# Substitutions in a minibinder against a CopG domain protein

The target is a bacterial ribbon-helix-helix protein containing a CopG domain, and the sequence used may represent only part of it. Its binding site is largely helical, with aromatic and aliphatic side chains flanked by charged ones.

Target sequence: MEMGRTTKVVGFSVPPALEREMELVAKQERRTKSELFREMFRLYKRFRQQQDQEDEAWVMNLIREAKEEQATNPKSPDELVADLKAFAYEFSKRAKELGITGKDVNRIIYESRKRWGTA

The starting binder has 68 residues in three helices: SDDDIVDAVAAIVAEELEEAKENGESIEDALEKAAKRIKGLIKEYGDDDDDLIKDVARILKFLIRLLQ

Modelled complex:
């Protein structure tokens, strides 16, 4: 009976210079390459989780603020549309000053489904 | 047709709202997904500009108020 492994083997190619750097760091830290990879991936996962938590908090705060603003200063749908149109004009000017182009925008909308909107 | 970031923001919101309607998801879930996509876009192409993020936040708040 072959052993029931609790780990799996992962293989991938890296540039030779990167491999030498990884080996040096692992040796300096008295780690195997596998141990180094596990730590690198653990840190990557923590970074991603922190980003997700920040984005979720940001959205929940937006929803809360919008509800409070409507409750304290009610506006009709027509008034909200007029305000949005006026603000959208200024926003469009600022986006163009930062160099965001329409050619890139359509491609980025498509790609955003994959990178940040994955379900 | 390719000049207006506001159209891009509106398109992303519309996509997520339509998908949420089809999947029986809440409006809040749709807005969360849209907001994450838009924030990612701004971070990559807007150089993480705090003023641009605040502008988008204001647009999103107007849309949330309209949807209530």
């Amino acid at each position: 009976m072959e052993m029931g492994r609790t780990t799996k083997v992962v293989g991938f190619s890296v540039p030779p210079a990167l491999e030498r750097e990884m080996e040096l760091v692992a040796k300096q830290e008295r780690r195997t390459k596998s141990e180094l990879f596990r730590e690198m991936f653990r840190l990557y996962k923590r970074f991603r989780q922190q980003q997700d938590q920040e984005d979720e908090a940001w959205v929940m705060n937006l929803i809360r603020e919008a509800k409070e603003e409507q409750a304290t200063n009610p506006k009709s749908p027509d008034e909200l549309v007029a305000d949005l149109k006026a603000f959208a004009y200024e926003f469009s000017k600022r986006a163009k000053e930062l160099g965001i182009t329409g050619k890139d925008v359509n491609r980025i909308i498509y790609e955003s489904r994959k990178r940040w909107g994955t379900a | 047709s390719d000049d207006d970031i506001v159209d891009a923001v509106a398109a992303i919101v519309a996509e997520e709202l339509e998908e949420a309607k089809e999947n029986g998801e809440s409006i809040e879930d749709a807005l969360e997904k849209a907001a994450k996509r838009i924030k990612g876009l701004i971070k990559e192409y807007g150089d993480d500009d705090d003023d641009l993020i605040k502008d988008v936040a204001r647009i999103l708040k107007f849309l949330i108020r309209l949807l209530q």

All structures and changes in binding described here come from computation, not experiment. Each design is compared with the baseline, the best design up to that point.

## E32→K

Binder E32, in helix 2, rests against target V59, close to the like charge of target E56. With lysine here, the design ranks better and becomes the baseline. K32 forms a salt bridge with E56 and touches target V59, M60 and I63. Replacing repulsion with attraction plausibly helps in this setting, although contacts also shift elsewhere.

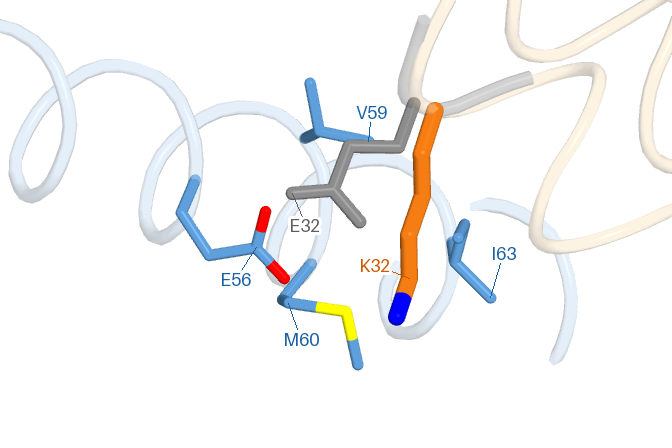
E32→K, with the old side chain in gray, the new one in orange, and target E56, V59, M60 and I63 in blue. Each close-up shows one of several predicted models, with close polar atoms joined by dashes; some don't hold up in repeat predictions, and the text doesn't count them.

## L60→A

In helix 3, binder L60 lies against target W58 and L62. The alanine design ranks far worse, so leucine stays. A60 loses W58 and only grazes L62, which suggests that a methyl group is too small to cover this hydrophobic patch.

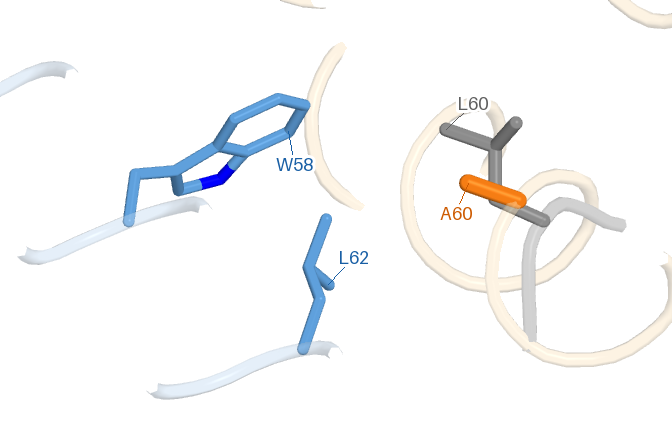
L60→A beside target W58 and L62.

## L41→F

Binder L41, in helix 2, contacts target I108. Phenylalanine leaves the ranking about the same and is not adopted here. The ring reaches target I100 and W116 as well as I108, but binder Y45 loses its contact with I108, perhaps offsetting the gain.

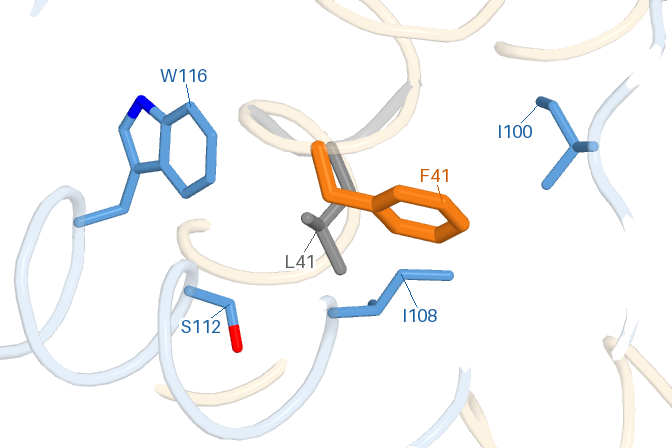
L41→F among target I100, I108, S112 and W116.

## K36→E

Binder K36, in helix 2, lies along target D55 and E56 and forms a salt bridge with the latter. Reversing its charge gives a design that ranks far worse, and lysine is retained. E36 leaves both acidic residues and merely brushes target W116. The likely cause is a carboxylate placed where the target favors a positive charge.

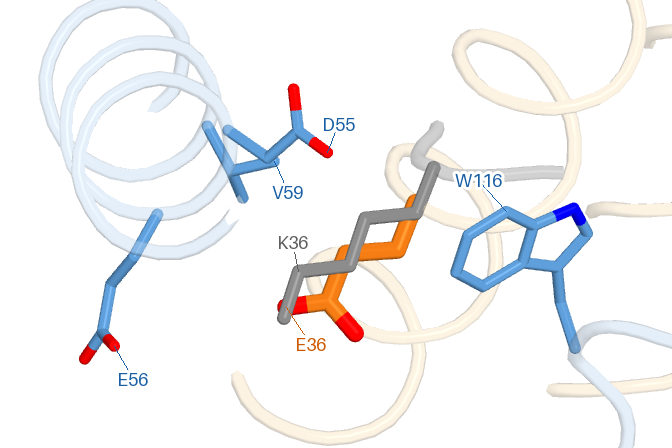
K36→E with target D55, E56, V59 and W116.

## L41→F and F62→L

This design pairs the substitution at binder L41, beside target I108, with one in helix 3, where binder F62 meets target D83, L84 and F87. The pair ranks better, and both are carried forward. F41 touches target I108 and W116, while binder L62 keeps the partners of the old ring. Because L41→F alone is neutral, the gain appears to depend on F62→L, by itself or together with F41. Leucine may fit more easily, but its unchanged contacts do not explain the result.

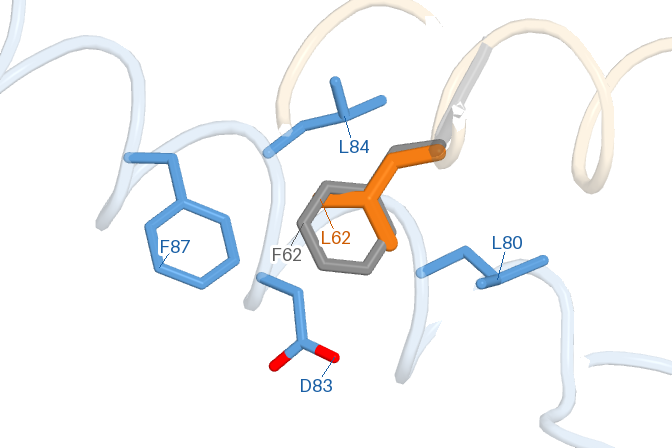
F62→L against target L80, D83, L84 and F87.

## A8→G and K32→E

Binder A8, in helix 1, touches target V105 and I108, while binder K32 now touches target V59 and I63. With both substituted, the design ranks about level with the baseline, which stands. G8 scarcely reaches V105, and E32 keeps V59 but again sits near target E56. In this baseline K32 has no salt bridge to lose, which may explain why the reversal is tolerated, though the two effects are not separated.

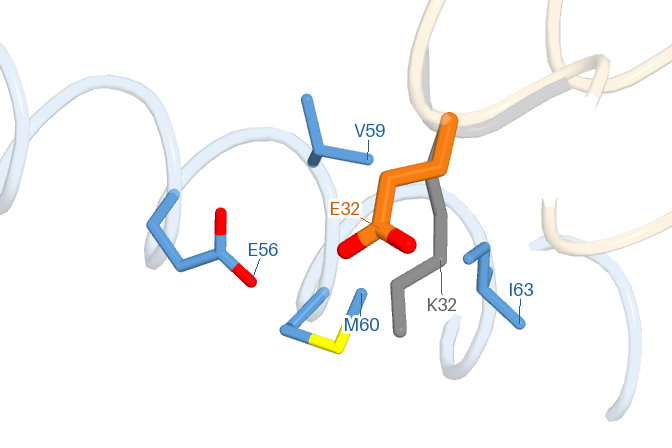
K32→E near target E56, V59, M60 and I63.

## K39→L

In helix 2, binder K39 lies against target W58 and forms a salt bridge with target D55. Leucine ranks better and enters the baseline. L39 still touches both residues, while binder K43 takes over the salt bridge to D55. A nonpolar side chain probably suits the tryptophan ring, especially when a neighbor can pair with the acid. A new salt bridge between binder D51 and target R94 may also contribute.

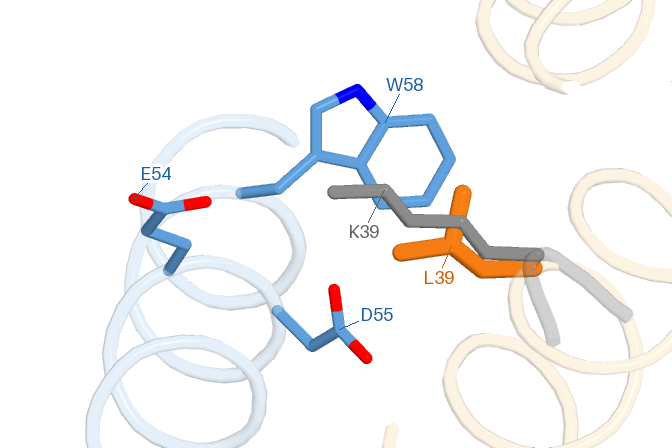
K39→L beside target E54, D55 and W58.

## A57→R

Binder A57, in helix 3, sits against target W58. The design with arginine ranks worse and is set aside. R57 hydrogen-bonds to the W58 backbone, touches target L62 and pairs with target E65. Elsewhere, however, binder E19 loses its salt bridge to target R113, and binder Y45 its hydrogen bond to target E111. Accommodating the long side chain may shift the binder enough to outweigh the local gains.

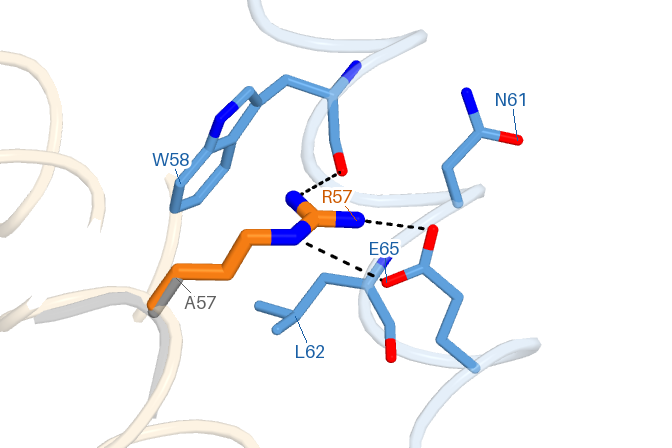
A57→R with target W58, N61, L62 and E65.

## G46→A and I59→F

Binder G46, in helix 2, grazes target I100, and binder I59, in helix 3, contacts target F87 and F91. Enlarging both ranks worse, so neither substitution is kept. A46 has no consistent partner, while F59 meets target L84, F87 and A88 but leaves F91. Binder V9 and I42 also lose F91. Disturbed packing around that ring is a plausible cause, though neither substitution can be blamed alone.

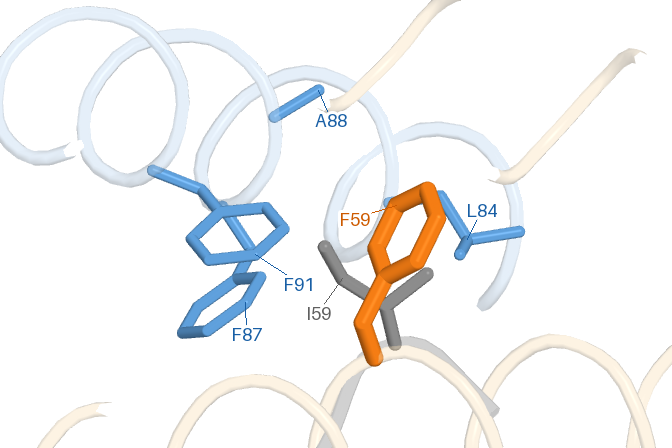
I59→F among target L84, F87, A88 and F91.

## L52→M and A57→R

Both positions lie in helix 3, where binder L52 nestles among target F91, R94, A95 and L98, and binder A57 touches target W58. This combination ranks worse, leaving the baseline unchanged. R57 makes the same contacts as before, whereas M52 finds no stable hold on the target. Losing the leucine's packing looks unfavorable, but A57→R ranks worse by itself, so methionine's share is uncertain.

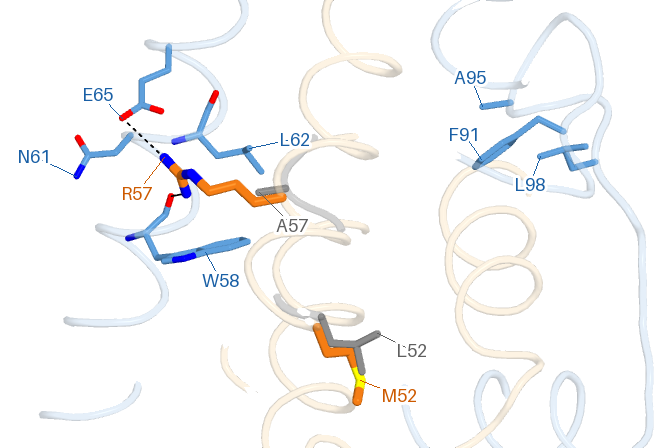
L52→M and A57→R with target W58, L62, E65, F91, A95 and L98.

## D4→E

Binder D4, in the N-terminal loop, hydrogen-bonds to target S92. Although the charge is conserved, glutamate ranks worse and is dropped. E4 instead touches target G102 and hydrogen-bonds to the backbone of target K103. The longer side chain may reposition the binder, since hydrophobic contacts disappear elsewhere, including that of binder V6 with target F91.

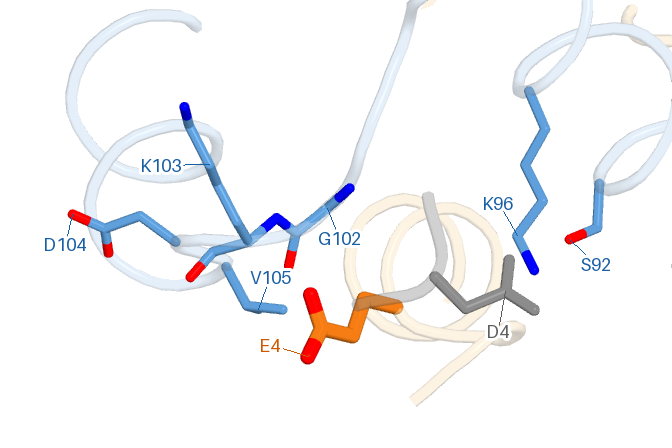
D4→E near target S92, G102 and K103.

## K32→E

In the current baseline, binder K32 lies across target V59, M60 and I63. Restoring glutamate makes little difference to the ranking, and lysine remains. E32 keeps the same partners, presumably through its methylene groups. The earlier advantage of lysine thus seems to depend on context, with charge mattering less when this position does not pair with target E56.

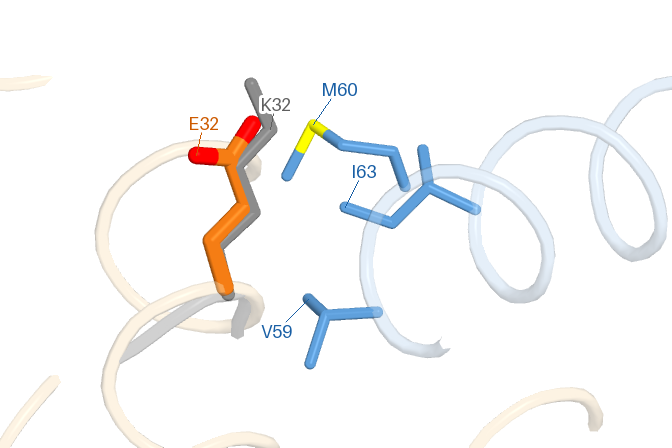
K32→E against target V59, M60 and I63.

## E28→N

Binder E28, in helix 2, touches target I63 and forms a salt bridge with target K67. The asparagine design ranks about the same and is not carried forward. N28 makes only glancing contact with K67, while binder K32 regains its salt bridge to target E56. Either the lost pairing contributes little, or the regained one compensates.

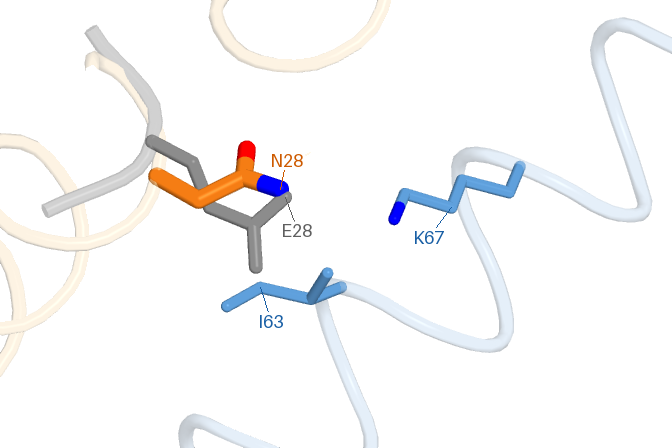
E28→N beside target I63 and K67.

## I5→F

In helix 1, binder I5 sits among target F91, A95, I100 and T101. Phenylalanine ranks worse, so isoleucine stays. F5 exchanges T101 for target I108, while binder D4 loses its hydrogen bond to target S92 and binder I42 loses target F91. The ring may be too bulky to fit without displacing its neighbors.

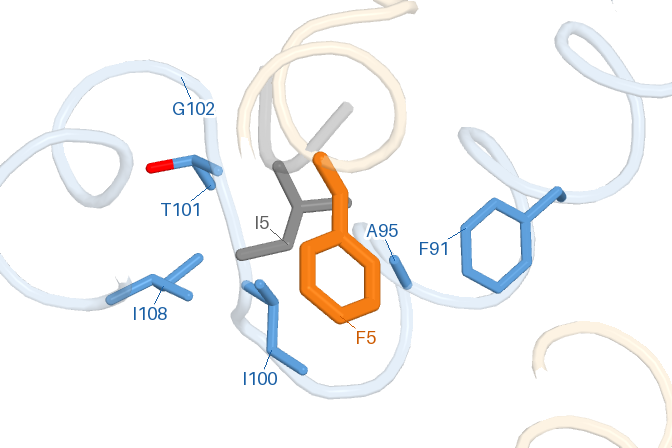
I5→F among target F91, A95, I100, T101 and I108.

## I5→L

Leucine changes the branching of binder I5, but not its size, in the same pocket of target F91, A95, I100 and T101. The design ranks worse and is not adopted. L5 loses T101, and the hydrogen bond from binder D4 to target S92 again disappears. Taken with the phenylalanine result, this suggests that the pocket selects for shape as well as hydrophobicity.

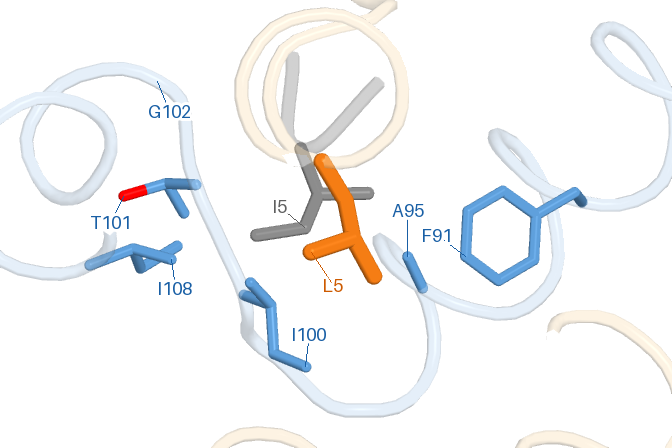
I5→L among target F91, A95, I100 and T101.

## D3→K

Binder D3, in the N-terminal loop, touches target K103 and shares a backbone hydrogen bond with target G102. The ranking is essentially unchanged with lysine, and the baseline stands. K3 gives up those contacts and rests on target V105, suggesting that this position has alternative arrangements of similar value.

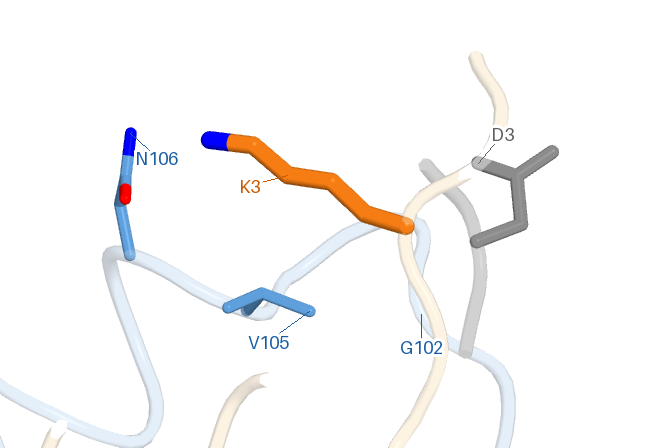
D3→K with target G102, V105 and N106, with the old binder superimposed on the new pose.

## The design with E32→K, K39→L, L41→F and F62→L

The best design carries these four substitutions. It ranks far better than the start, and its interface is predicted with confidence.

Final sequence: SDDDIVDAVAAIVAEELEEAKENGESIEDALKKAAKRILGFIKEYGDDDDDLIKDVARILKLLIRLLQ

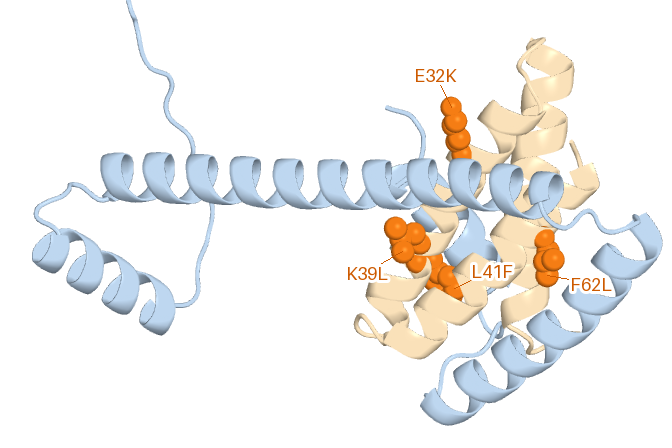
The whole complex, with the target in pale blue, the binder in pale orange and the substituted side chains as orange spheres.

## What the predictions favor

The predictions favor closely fitted hydrophobic side chains on two target patches. Around target W58 and L62, binder position 60 needs more bulk than alanine offers, with leucine serving well; leucine is preferred to lysine at 39, and alanine to arginine at 57. Around target F91, isoleucine is preferred at binder position 5. Binder L52 and I59 also seem worth keeping, although each is changed only alongside another substitution. Nearby, leucine outranks phenylalanine at binder position 62, at least with binder F41 present.

The clearest charge preference is for lysine at binder position 36, facing target D55 and E56. Lysine at binder position 32 helps only in some contexts, and positions 3 and 28 tolerate the alternatives tried. Within the binder, the predictions argue against an acid at 36, a longer side chain at 4, and added bulk that gains local contacts at the expense of those elsewhere.